Antibody Fv design against DNA polymerase III subunit beta

A helical tyrosine, surrounded by side chains from both antibody chains, marks the modelled binding site on DNA polymerase III subunit beta from Pseudomonadota. All structures here are predictions, and effects on binding are computed from their interfaces rather than measured.

The target sequence, possibly a single domain of the protein, is: MHQLVTNKQKEIAAICRKHKVERLEVFGSAARGTDFNSLTSDIDFLVEYQTPLLPGLFERRVQLQDDLQTVLKRKVDLIRKGTIRNPYLKQSIEEDREVVFED

The starting Fv is: VH: QVQLVQSGAEVKKPGASVKVSCKASGYTFTNYVIHWVRQAPGQRLEWMGWINIDSGTTRYSQKFQDRVTITRDTSTTTAYMELSSLRSEDTAVYYCALNDLRNPDISLRIWGQGTMVTVSS VL: DIVMTQSPDSLAVSLGERATINCKSSQSLYDSDSDINLLAWYQQKPGQPPNLLIYWASTRASGVPDRFSGSGSGTDFTLTISSLQAEDVAVYYCHQMTPSSTTFGGGTKVEIK

The predicted pose of the binder on its target:
């Protein structure tokens, strides 16, 4: 896991609790750490919200994304667990994923 | 839109190797998989393998796994397919095709123009 | 590897008539996580790469005429051309896409009778 994420774990945890996130995982180059470009790479997260699932998922995603981008100072992409249809993406995430926060 | 541009036609002798390139132009992200598919004259399409451009993960068809190597260069968004120990039956058009991992559609919509590889003595 | 078996190998159909192509996989292509079938149909004309017609077994790709339809689930799939046109003369392939392997059917050549 790249140090840009690990250096902000406390802040990320506070954001995850604010947005009722059950589990947040990083994947891709930020998870691998070896091929992450600190100037150009986005940070990709897989998010699982606490149950019961509250309405307003689009707004919650936007607000969670904004908070994470503010702390990490770069573009963040969020994918909600269970919405992935591309099996190649599922496999790629499974190979790289690392837990950043778990409630 | 994204285009796949392949290297030019090649003529090889039996026992040689060939390396075909496939560059994704007009696409700035590495979140895709490149498939390699060949077609001998008058024959069916044959899948050879794929590479995830971001991670470098590969999968190979059982038929080709002993002779094919698929690689990539993330700085140039280019995939490579190298087929070794060439035989006359390897004479075919070699295609690359793209699946965008961010697209829920898992089909191969974007294909390279094809690279003719001729193996003759 | 998953074996994909197409039938028939060739098919001659009169203009305006129905053409039916069958595809069978050695394993189920149903993905329960996403509730889709991982099967696509392609049209290929001489000297060209394949062109996508149908994905998820039954979803028509953008720009593909309504006369093309796909059906089936699990291991048995069908491509139907409801009213054959002159420009539909081509070879048609079914194609399964799973990360472990990706395979094509043997192709079906469609001609005007």
């Amino acid at each position: 896991m790249h140090q840009l994420v690990t250096n902000k774990q406390k802040e990320i945890a506070a954001i995850c609790r604010k947005h009722k996130v059950e589990r947040l995982e990083v994947f891709g180059s930020a998870a691998r750490g070896t091929d992450f470009n600190s100037l150009t790479s986005d940070i990709d997260f897989l998010v699982e919200y606490q149950t019961p699932l509250l309405p307003g998922l689009f707004e919650r995603r936007v607000q969670l994304q904004d908070d994470l981008q503010t702390v990490l100072k770069r573009k963040v992409d969020l994918i909600r667990k269970g919405t992935i249809r591309n099996p190649y993406l599922k496999q790629s995430i499974e190979e790289d994923r690392e837990v950043v926060f778990e409630d | 839109q994204v285009q796949l541009v392949q290297s030019g036609a090649e003529v090889k002798k039996p026992g040689a190797s060939v390396k075909v390139s496939c560059k994704a132009s007009g696409y700035t992200f590495t979140n895709y998989v490149i498939h390699w598919v060949r077609q001998a004259p008058g024959q069916r399409l044959e899948w050879m393998g794929w590479i995830n451009i971001d991670s470098g993960t590969t999968r190979y068809s059982q038929k080709f796994q002993d002779r094919v190597t698929i690689t990539r260069d993330t700085s140039t968004t280019t995939a490579y397919m190298e087929l070794s120990s060439l035989r006359s039956e390897d004479t075919a058009v070699y295609y690359c095709a793209l699946n965008d991992l961010r697209n829920p559609d898992i089909s191969l919509r974007i294909w390279g123009q094809g690279t003719m590889v001729t193996v003759s003595s | 590897d998953i074996v994909m078996t197409q039938s028939p190998d060739s098919l001659a159909v009169s203009l305006g008539e129905r053409a039916t192509i069958n595809c069978k996989s050695s394993q189920s292509l149903y993905d329960s996580d996403s509730d889709i079938n991982l099967l696509a149909w392609y049209q290929q004309k001489p000297g060209q790469p394949p062109n996508l017609l149908i994905y998820w077994a039954s979803t028509r790709a953008s720009g593909v005429p309504d006369r093309f339809s796909g059906s089936g689930s699990g291991t048995d799939f069908t491509l139907t051309i409801s009213s054959l046109q002159a420009e539909d003369v081509a070879v048609y392939y079914c194609h399964q896409m799973t990360p472990s392997s990706t395979t094509f059917g043997g192709g079906t050549k469609v001609e005007i009778k």

Binder residues carry H: for the heavy chain or L: for the light chain, and target residues have no prefix. Numbering runs sequentially along each chain and follows no antibody scheme.

The tyrosine is Y88. At the start it lies against H:V33, H:H35, H:W50, H:L101, L:M97 and L:P99, and hydrogen bonds to L:T102. CDR-H3 and the light chain meet the preceding loop of R85, N86 and P87. Aspartates in CDR-L1 pair with K90, while CDR-H2 reaches R32 and E95. Each round modifies the running best, initially this Fv.

Round 1 combines H:R102L and H:D105N in CDR-H3, and predicted affinity decreases. Beforehand, H:R102 has no consistent partner on the target and H:D105 only grazes N86. The variant cannot be placed reliably on the target, and such sparse contacts do not explain why removing the two charges matters.

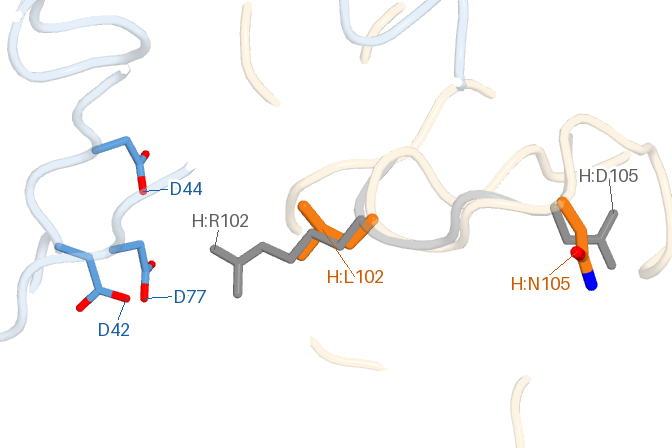
H:R102L and H:D105N are shown with D42, D44 and D77, with old side chains in gray, new ones in orange and target residues in blue. In every panel, a dashed line is a polar contact in that particular model; the description keeps to bonds found in a majority of the models.

Round 2 tries H:N103L in CDR-H3, which is expected to hurt binding. The asparagine is linked to N86 by a backbone hydrogen bond, while the leucine variant has no dependable binding geometry. A backbone bond need not depend on the side chain, so the cause remains unclear.

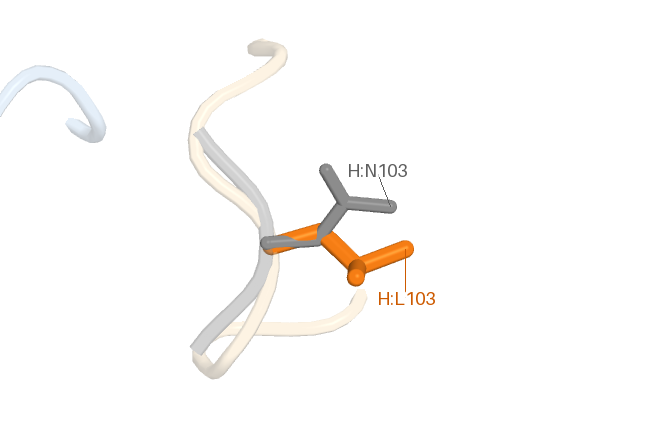
H:N103L is shown, with no target residue near enough to draw.

In round 3, H:D54L, H:D105S and L:M97F together are predicted to impair binding severely. H:D54 in CDR-H2 forms a salt bridge with R32, though it also lies near the like-charged D35. H:D105 brushes N86, and L:M97 in CDR-L3 rests against Y88. The new complex is too uncertain to inspect. Leucine cannot keep the salt bridge, and a rigid phenyl ring may crowd Y88, but these effects cannot be separated.

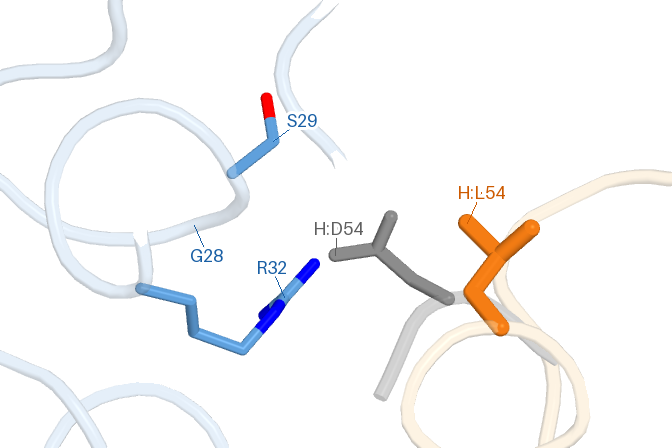
H:D54L is shown with G28, S29 and R32.

Round 4 introduces L:S34W in CDR-L1, and predicted affinity falls. The small serine sits against R85, whereas the tryptophan variant finds no convincing placement. There may be too little room for an indole ring beside this target loop.

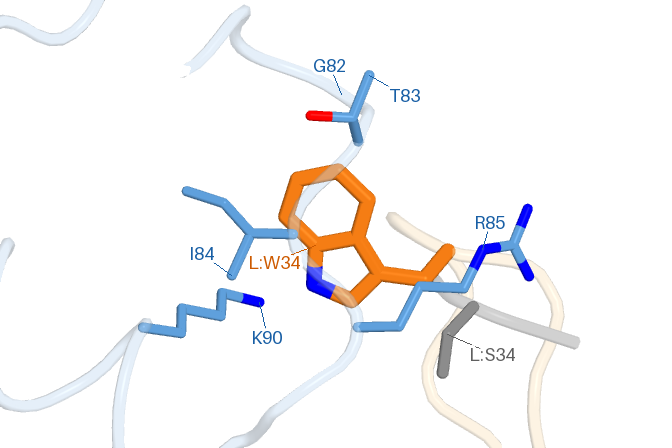
L:S34W is shown with the target stretch from G82 to R85 and with K90.

Round 5 brings H:N99V, L:D31Y and L:D33E, a set expected to hurt binding. H:N99 in CDR-H3 hydrogen bonds to N86, and both CDR-L1 aspartates form salt bridges with K90. The variant's contacts cannot be established. Valine lacks the hydrogen-bonding amide, tyrosine lacks the charge, and glutamate holds its charge farther out, so any of them could disturb these polar pairings.

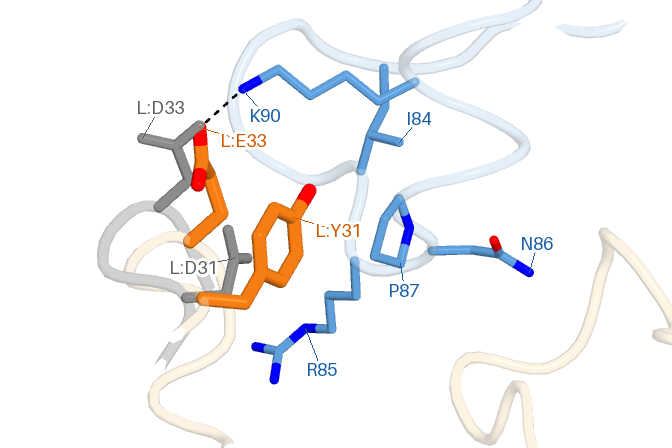
L:D31Y and L:D33E are shown with K90 and the target stretch from I84 to P87.

With L:L38Y in round 6, predicted affinity stays about the same. This CDR-L1 leucine lies against P87. Tyrosine keeps that contact and adds a hydrogen bond to the R85 backbone, but L:S34 loses its contact with R85. The gain and loss may cancel, and the leucine is retained.

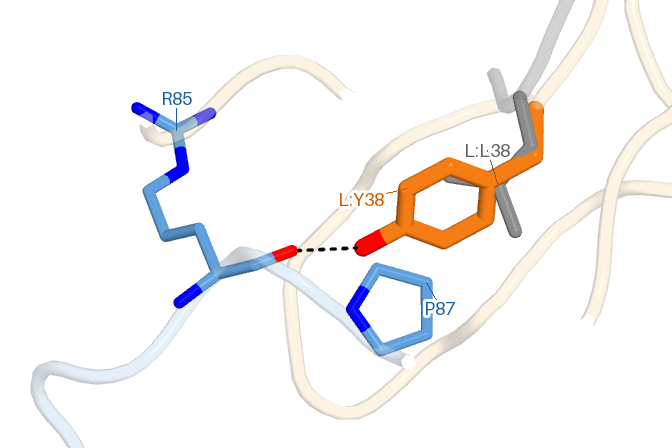
L:L38Y is shown with R85 and P87.

Round 7 pairs H:L101N with H:I106F in CDR-H3, and predicted affinity decreases sharply. H:L101 presses against Y88 and L89, and H:I106 against N86 and P87. No trustworthy arrangement emerges for the variant. A polar amide probably suits the hydrophobic Y88 and L89 surface poorly, although the larger ring at H:106 could also be responsible.

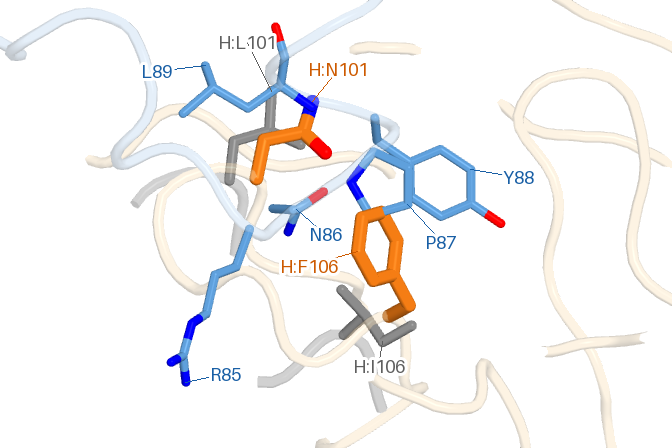
H:L101N and H:I106F are laid onto the earlier design's pose, with target residues R85 through L89.

Round 8 makes H:D54E and H:R59H in CDR-H2, and the pair is predicted to improve binding. Glutamate keeps the salt bridge to R32 without the aspartate's close approach to D35, so its extra length may relieve repulsion. Histidine replaces the arginine's salt bridge to E95 with a hydrogen bond and also lies against Q91. Elsewhere, H:S55 gains contact with R32 and H:N99 with Y88, while the hydrogen bonds from H:T57 to E95 and L:T102 to Y88 disappear. Neither substitution can be credited alone, and both enter the running best.

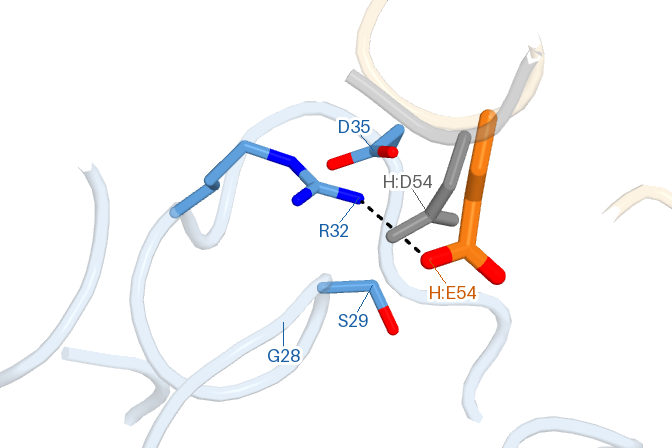
H:D54E is shown with G28, S29, R32 and D35.

Round 9 adds L:M97E, and predicted affinity increases. In the running best, the methionine only skims P87 and Y88. Glutamate both rests against Y88 and hydrogen bonds to it, which suggests that a flexible side chain ending in an acceptor complements the tyrosine's ring and hydroxyl. The substitution is carried forward.

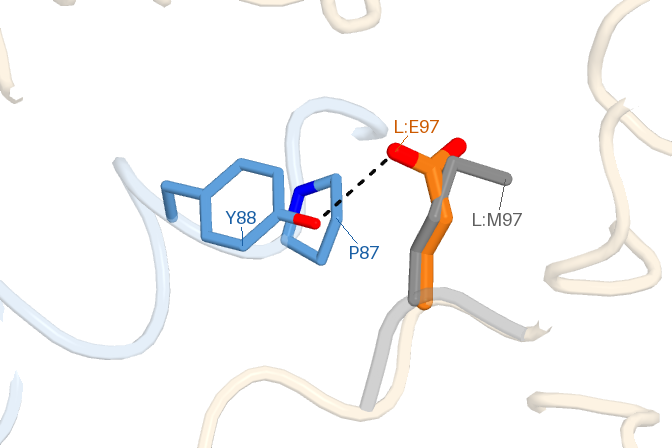
L:M97E is shown with P87 and Y88.

In round 10, H:D100G, H:L108F and L:I36R are expected to hurt binding. In CDR-H3, the backbone hydrogen bond between H:D100 and N86 is lost with glycine, while phenylalanine keeps the leucine's contact with Y88. In CDR-L1, an isoleucine lying against R85 gives way to a positive charge near that arginine. Repulsion and a looser loop plausibly outweigh a new salt bridge from H:R102 to D44 and new packing of H:I106 against N86.

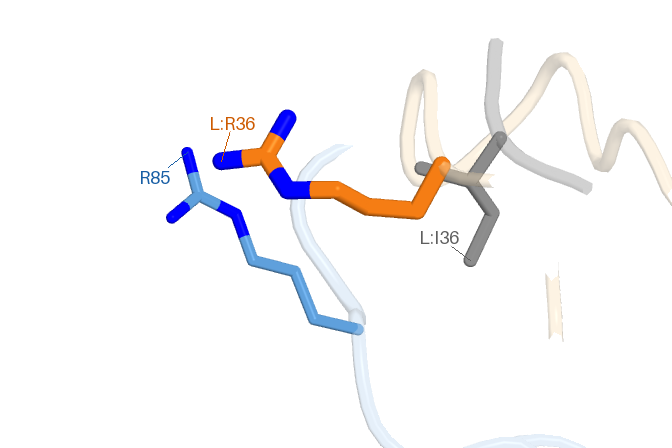
L:I36R is shown with R85.

Round 11 combines H:N103F and L:T102N, and predicted affinity drops steeply. H:N103 has its backbone hydrogen bond with N86, and L:T102 in CDR-L3 sits against Y88. How the variant would dock is uncertain. Asparagine may fit beside the tyrosine less well than the branched threonine, but this round alone cannot assign the loss.

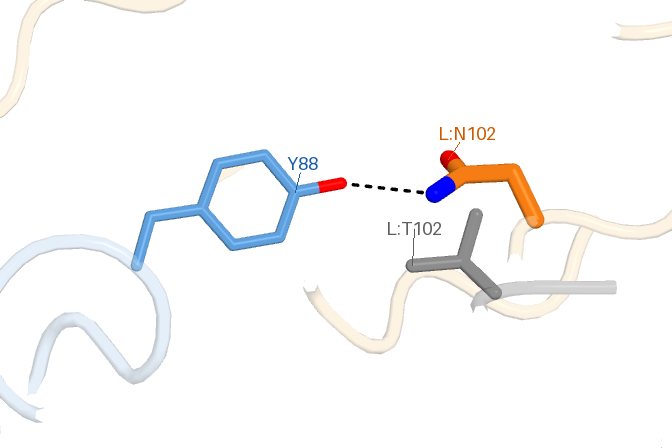
L:T102N is shown with Y88.

Round 12 pairs H:N31S with H:N103F and leaves predicted affinity essentially unchanged. Neither residue at H:31 in CDR-H1 engages the target consistently, and the backbone bond to N86 survives with phenylalanine. This tolerance points toward L:T102N as the likelier problem in round 11. The running best stays as it is.

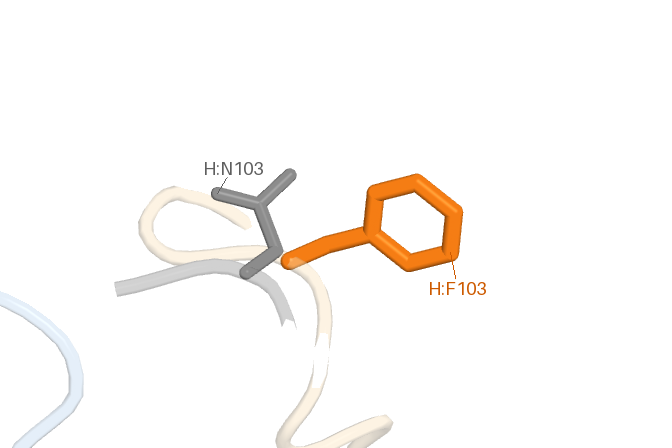
H:N103F is shown, with no target residue within drawing distance.

In round 13, H:H59N is predicted to impair binding greatly. Histidine lies against Q91 and hydrogen bonds to E95, whereas asparagine hardly reaches Q91 and loses E95. The hydrogen bond from L:E97 to Y88 and the contact of L:T102 with Y88 also vanish. The histidine's reach may therefore help seat the whole target helix.

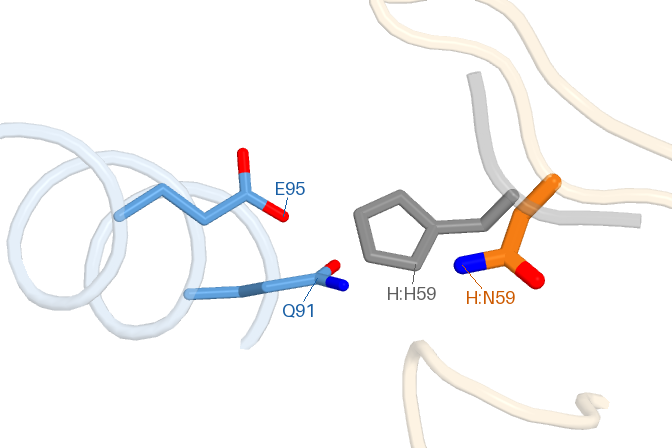
H:H59N is shown with Q91 and E95.

Round 14 tests H:W50G with H:N99F, giving a large decrease in predicted affinity. H:W50 in CDR-H2 spans Y88 and Q91, while H:N99 bonds to N86 and touches Y88. The variant yields no credible complex. Glycine removes a broad aromatic surface, and phenylalanine puts bulk where a hydrogen-bonding group was, so either could spoil the fit around Y88.

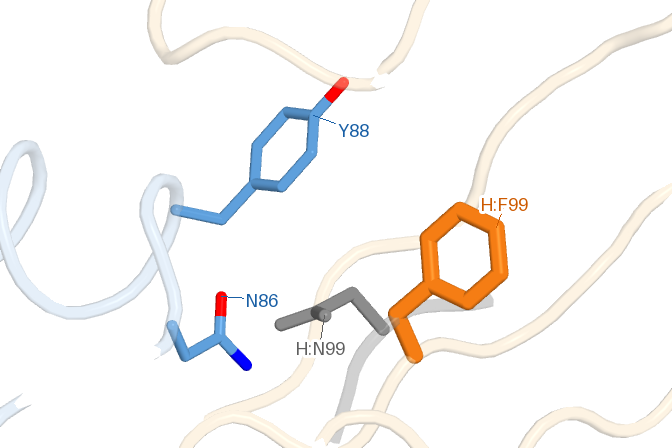
H:N99F is shown with N86 and Y88.

Round 15 groups H:H59N, H:L108F and L:L38H, which are expected to hurt binding badly. The asparagine keeps neither of the histidine's contacts with Q91 and E95, and L:T102 again leaves Y88. H:F108 and L:H38 still meet Y88 and P87 respectively, as the leucines do. Round 13 suggests that H:H59N is enough to account for the loss.

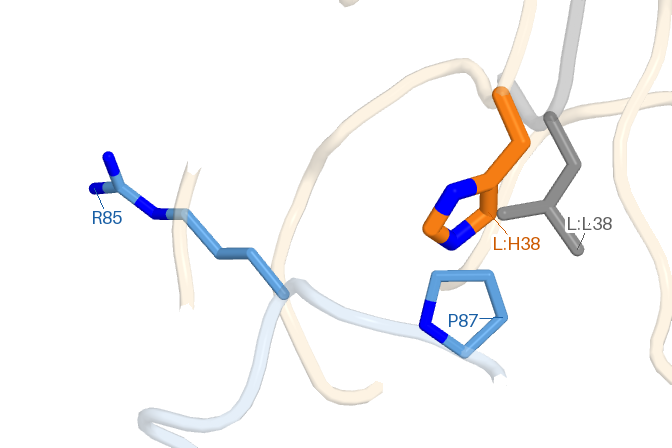
L:L38H is shown with R85 and P87.

Round 16 tries H:L108F alone, with no appreciable change in predicted affinity. Leucine and phenylalanine both rest against Y88, so the ring seems to fit without adding anything. This makes the other substitutions the likelier causes in rounds 10 and 15. The leucine stays.

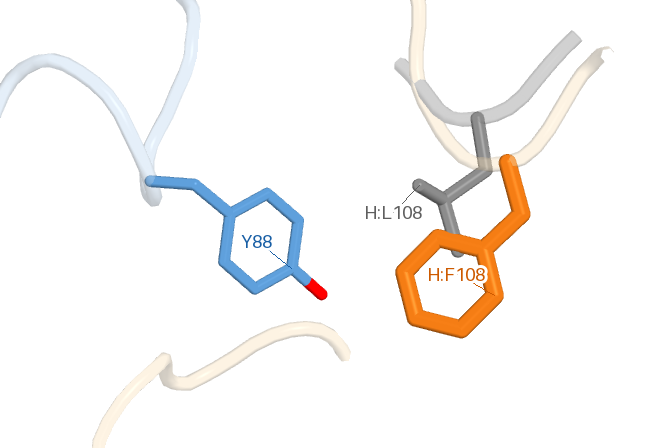
H:L108F is shown with Y88.

Round 17 places H:V33E in CDR-H1 and is predicted to impair binding severely. Valine offers Y88 a compact nonpolar surface, and the glutamate variant cannot be positioned with confidence. Burying a longer, charged side chain here is probably costly, even though glutamate at L:97 finds a hydrogen bond with the same tyrosine.

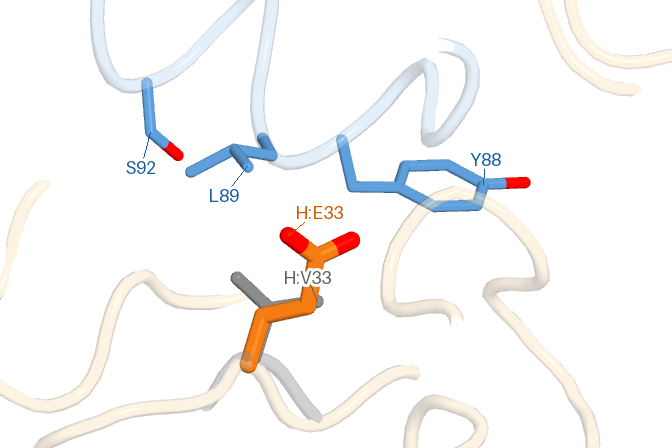
H:V33E is laid onto the earlier design's pose, with Y88, L89 and S92.

Round 18 combines H:N103F, H:R109V and L:N37S, and predicted affinity increases. The backbone hydrogen bond between H:103 and N86 fades to a glancing contact. Neither H:109 in CDR-H3 nor L:37 in CDR-L1 holds the target steadily before or after. However, L:W56 in CDR-L2 gains contact with N86 and P87, so the benefit may come indirectly from a shift in the loops. No single substitution can be credited, and all three are kept.

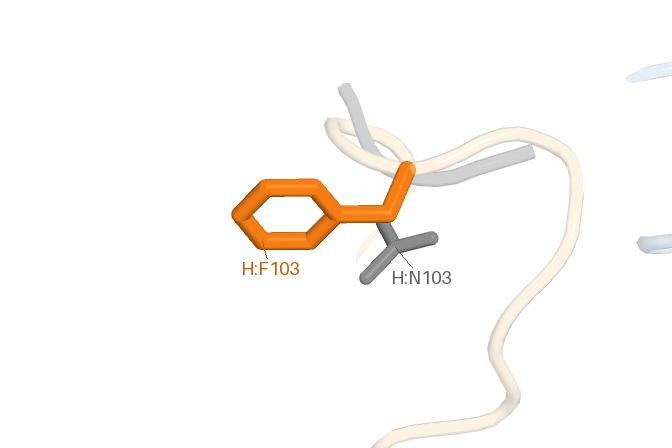
H:N103F is shown without target residues, as none lies close enough to draw.

The round 18 design is the best overall, carrying H:D54E, H:R59H, H:N103F, H:R109V, L:N37S and L:M97E. Its predicted binding is far better than that of the starting Fv, although confidence in the modelled interface is only moderate.

The final Fv is: VH: QVQLVQSGAEVKKPGASVKVSCKASGYTFTNYVIHWVRQAPGQRLEWMGWINIESGTTHYSQKFQDRVTITRDTSTTTAYMELSSLRSEDTAVYYCALNDLRFPDISLVIWGQGTMVTVSS VL: DIVMTQSPDSLAVSLGERATINCKSSQSLYDSDSDISLLAWYQQKPGQPPNLLIYWASTRASGVPDRFSGSGSGTDFTLTISSLQAEDVAVYYCHQETPSSTTFGGGTKVEIK

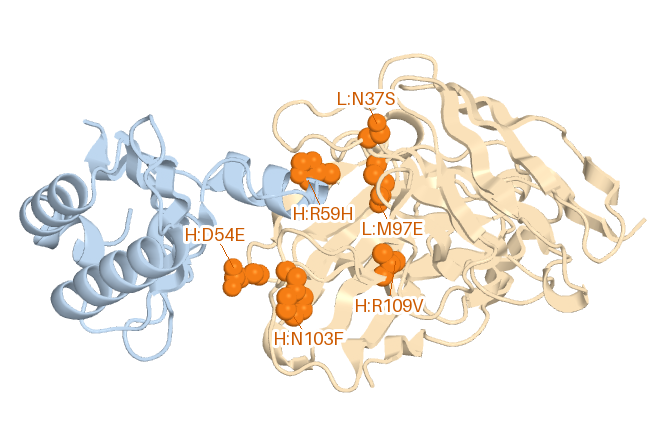
The whole final complex is shown with the target in pale blue, the binder in pale orange and side chains that differ from the start as orange spheres.

Against this target, the predictions favor a close-fitting enclosure for Y88. H:V33, H:W50, H:L101 and L:P99 supply nonpolar surface, H:H35 and L:T102 add packing, and glutamate at L:97 provides a hydrogen bond. Along the same helix, they favor histidine at H:59 to reach Q91 and E95, and they support keeping the aspartates at L:31 and L:33 opposite K90. R32 is best served by an acid at H:54 that stays clear of D35, as glutamate does alongside H:H59. The loop from R85 to P87 is held by the amide of H:N99, the backbone of H:P104, the ring of L:W56 and small or aliphatic side chains at L:34, L:36 and L:38, though tyrosine is also tolerated at L:38.

The predictions argue most directly against glutamate at H:33, asparagine at H:59, tryptophan at L:34 and leucine at H:103, even though phenylalanine is accepted at H:103. With less certainty, because the substitutions come in groups, they also disfavor a positive charge beside R85, removing the acids that face R32 and K90, and stripping away or crowding the side chains that enclose Y88.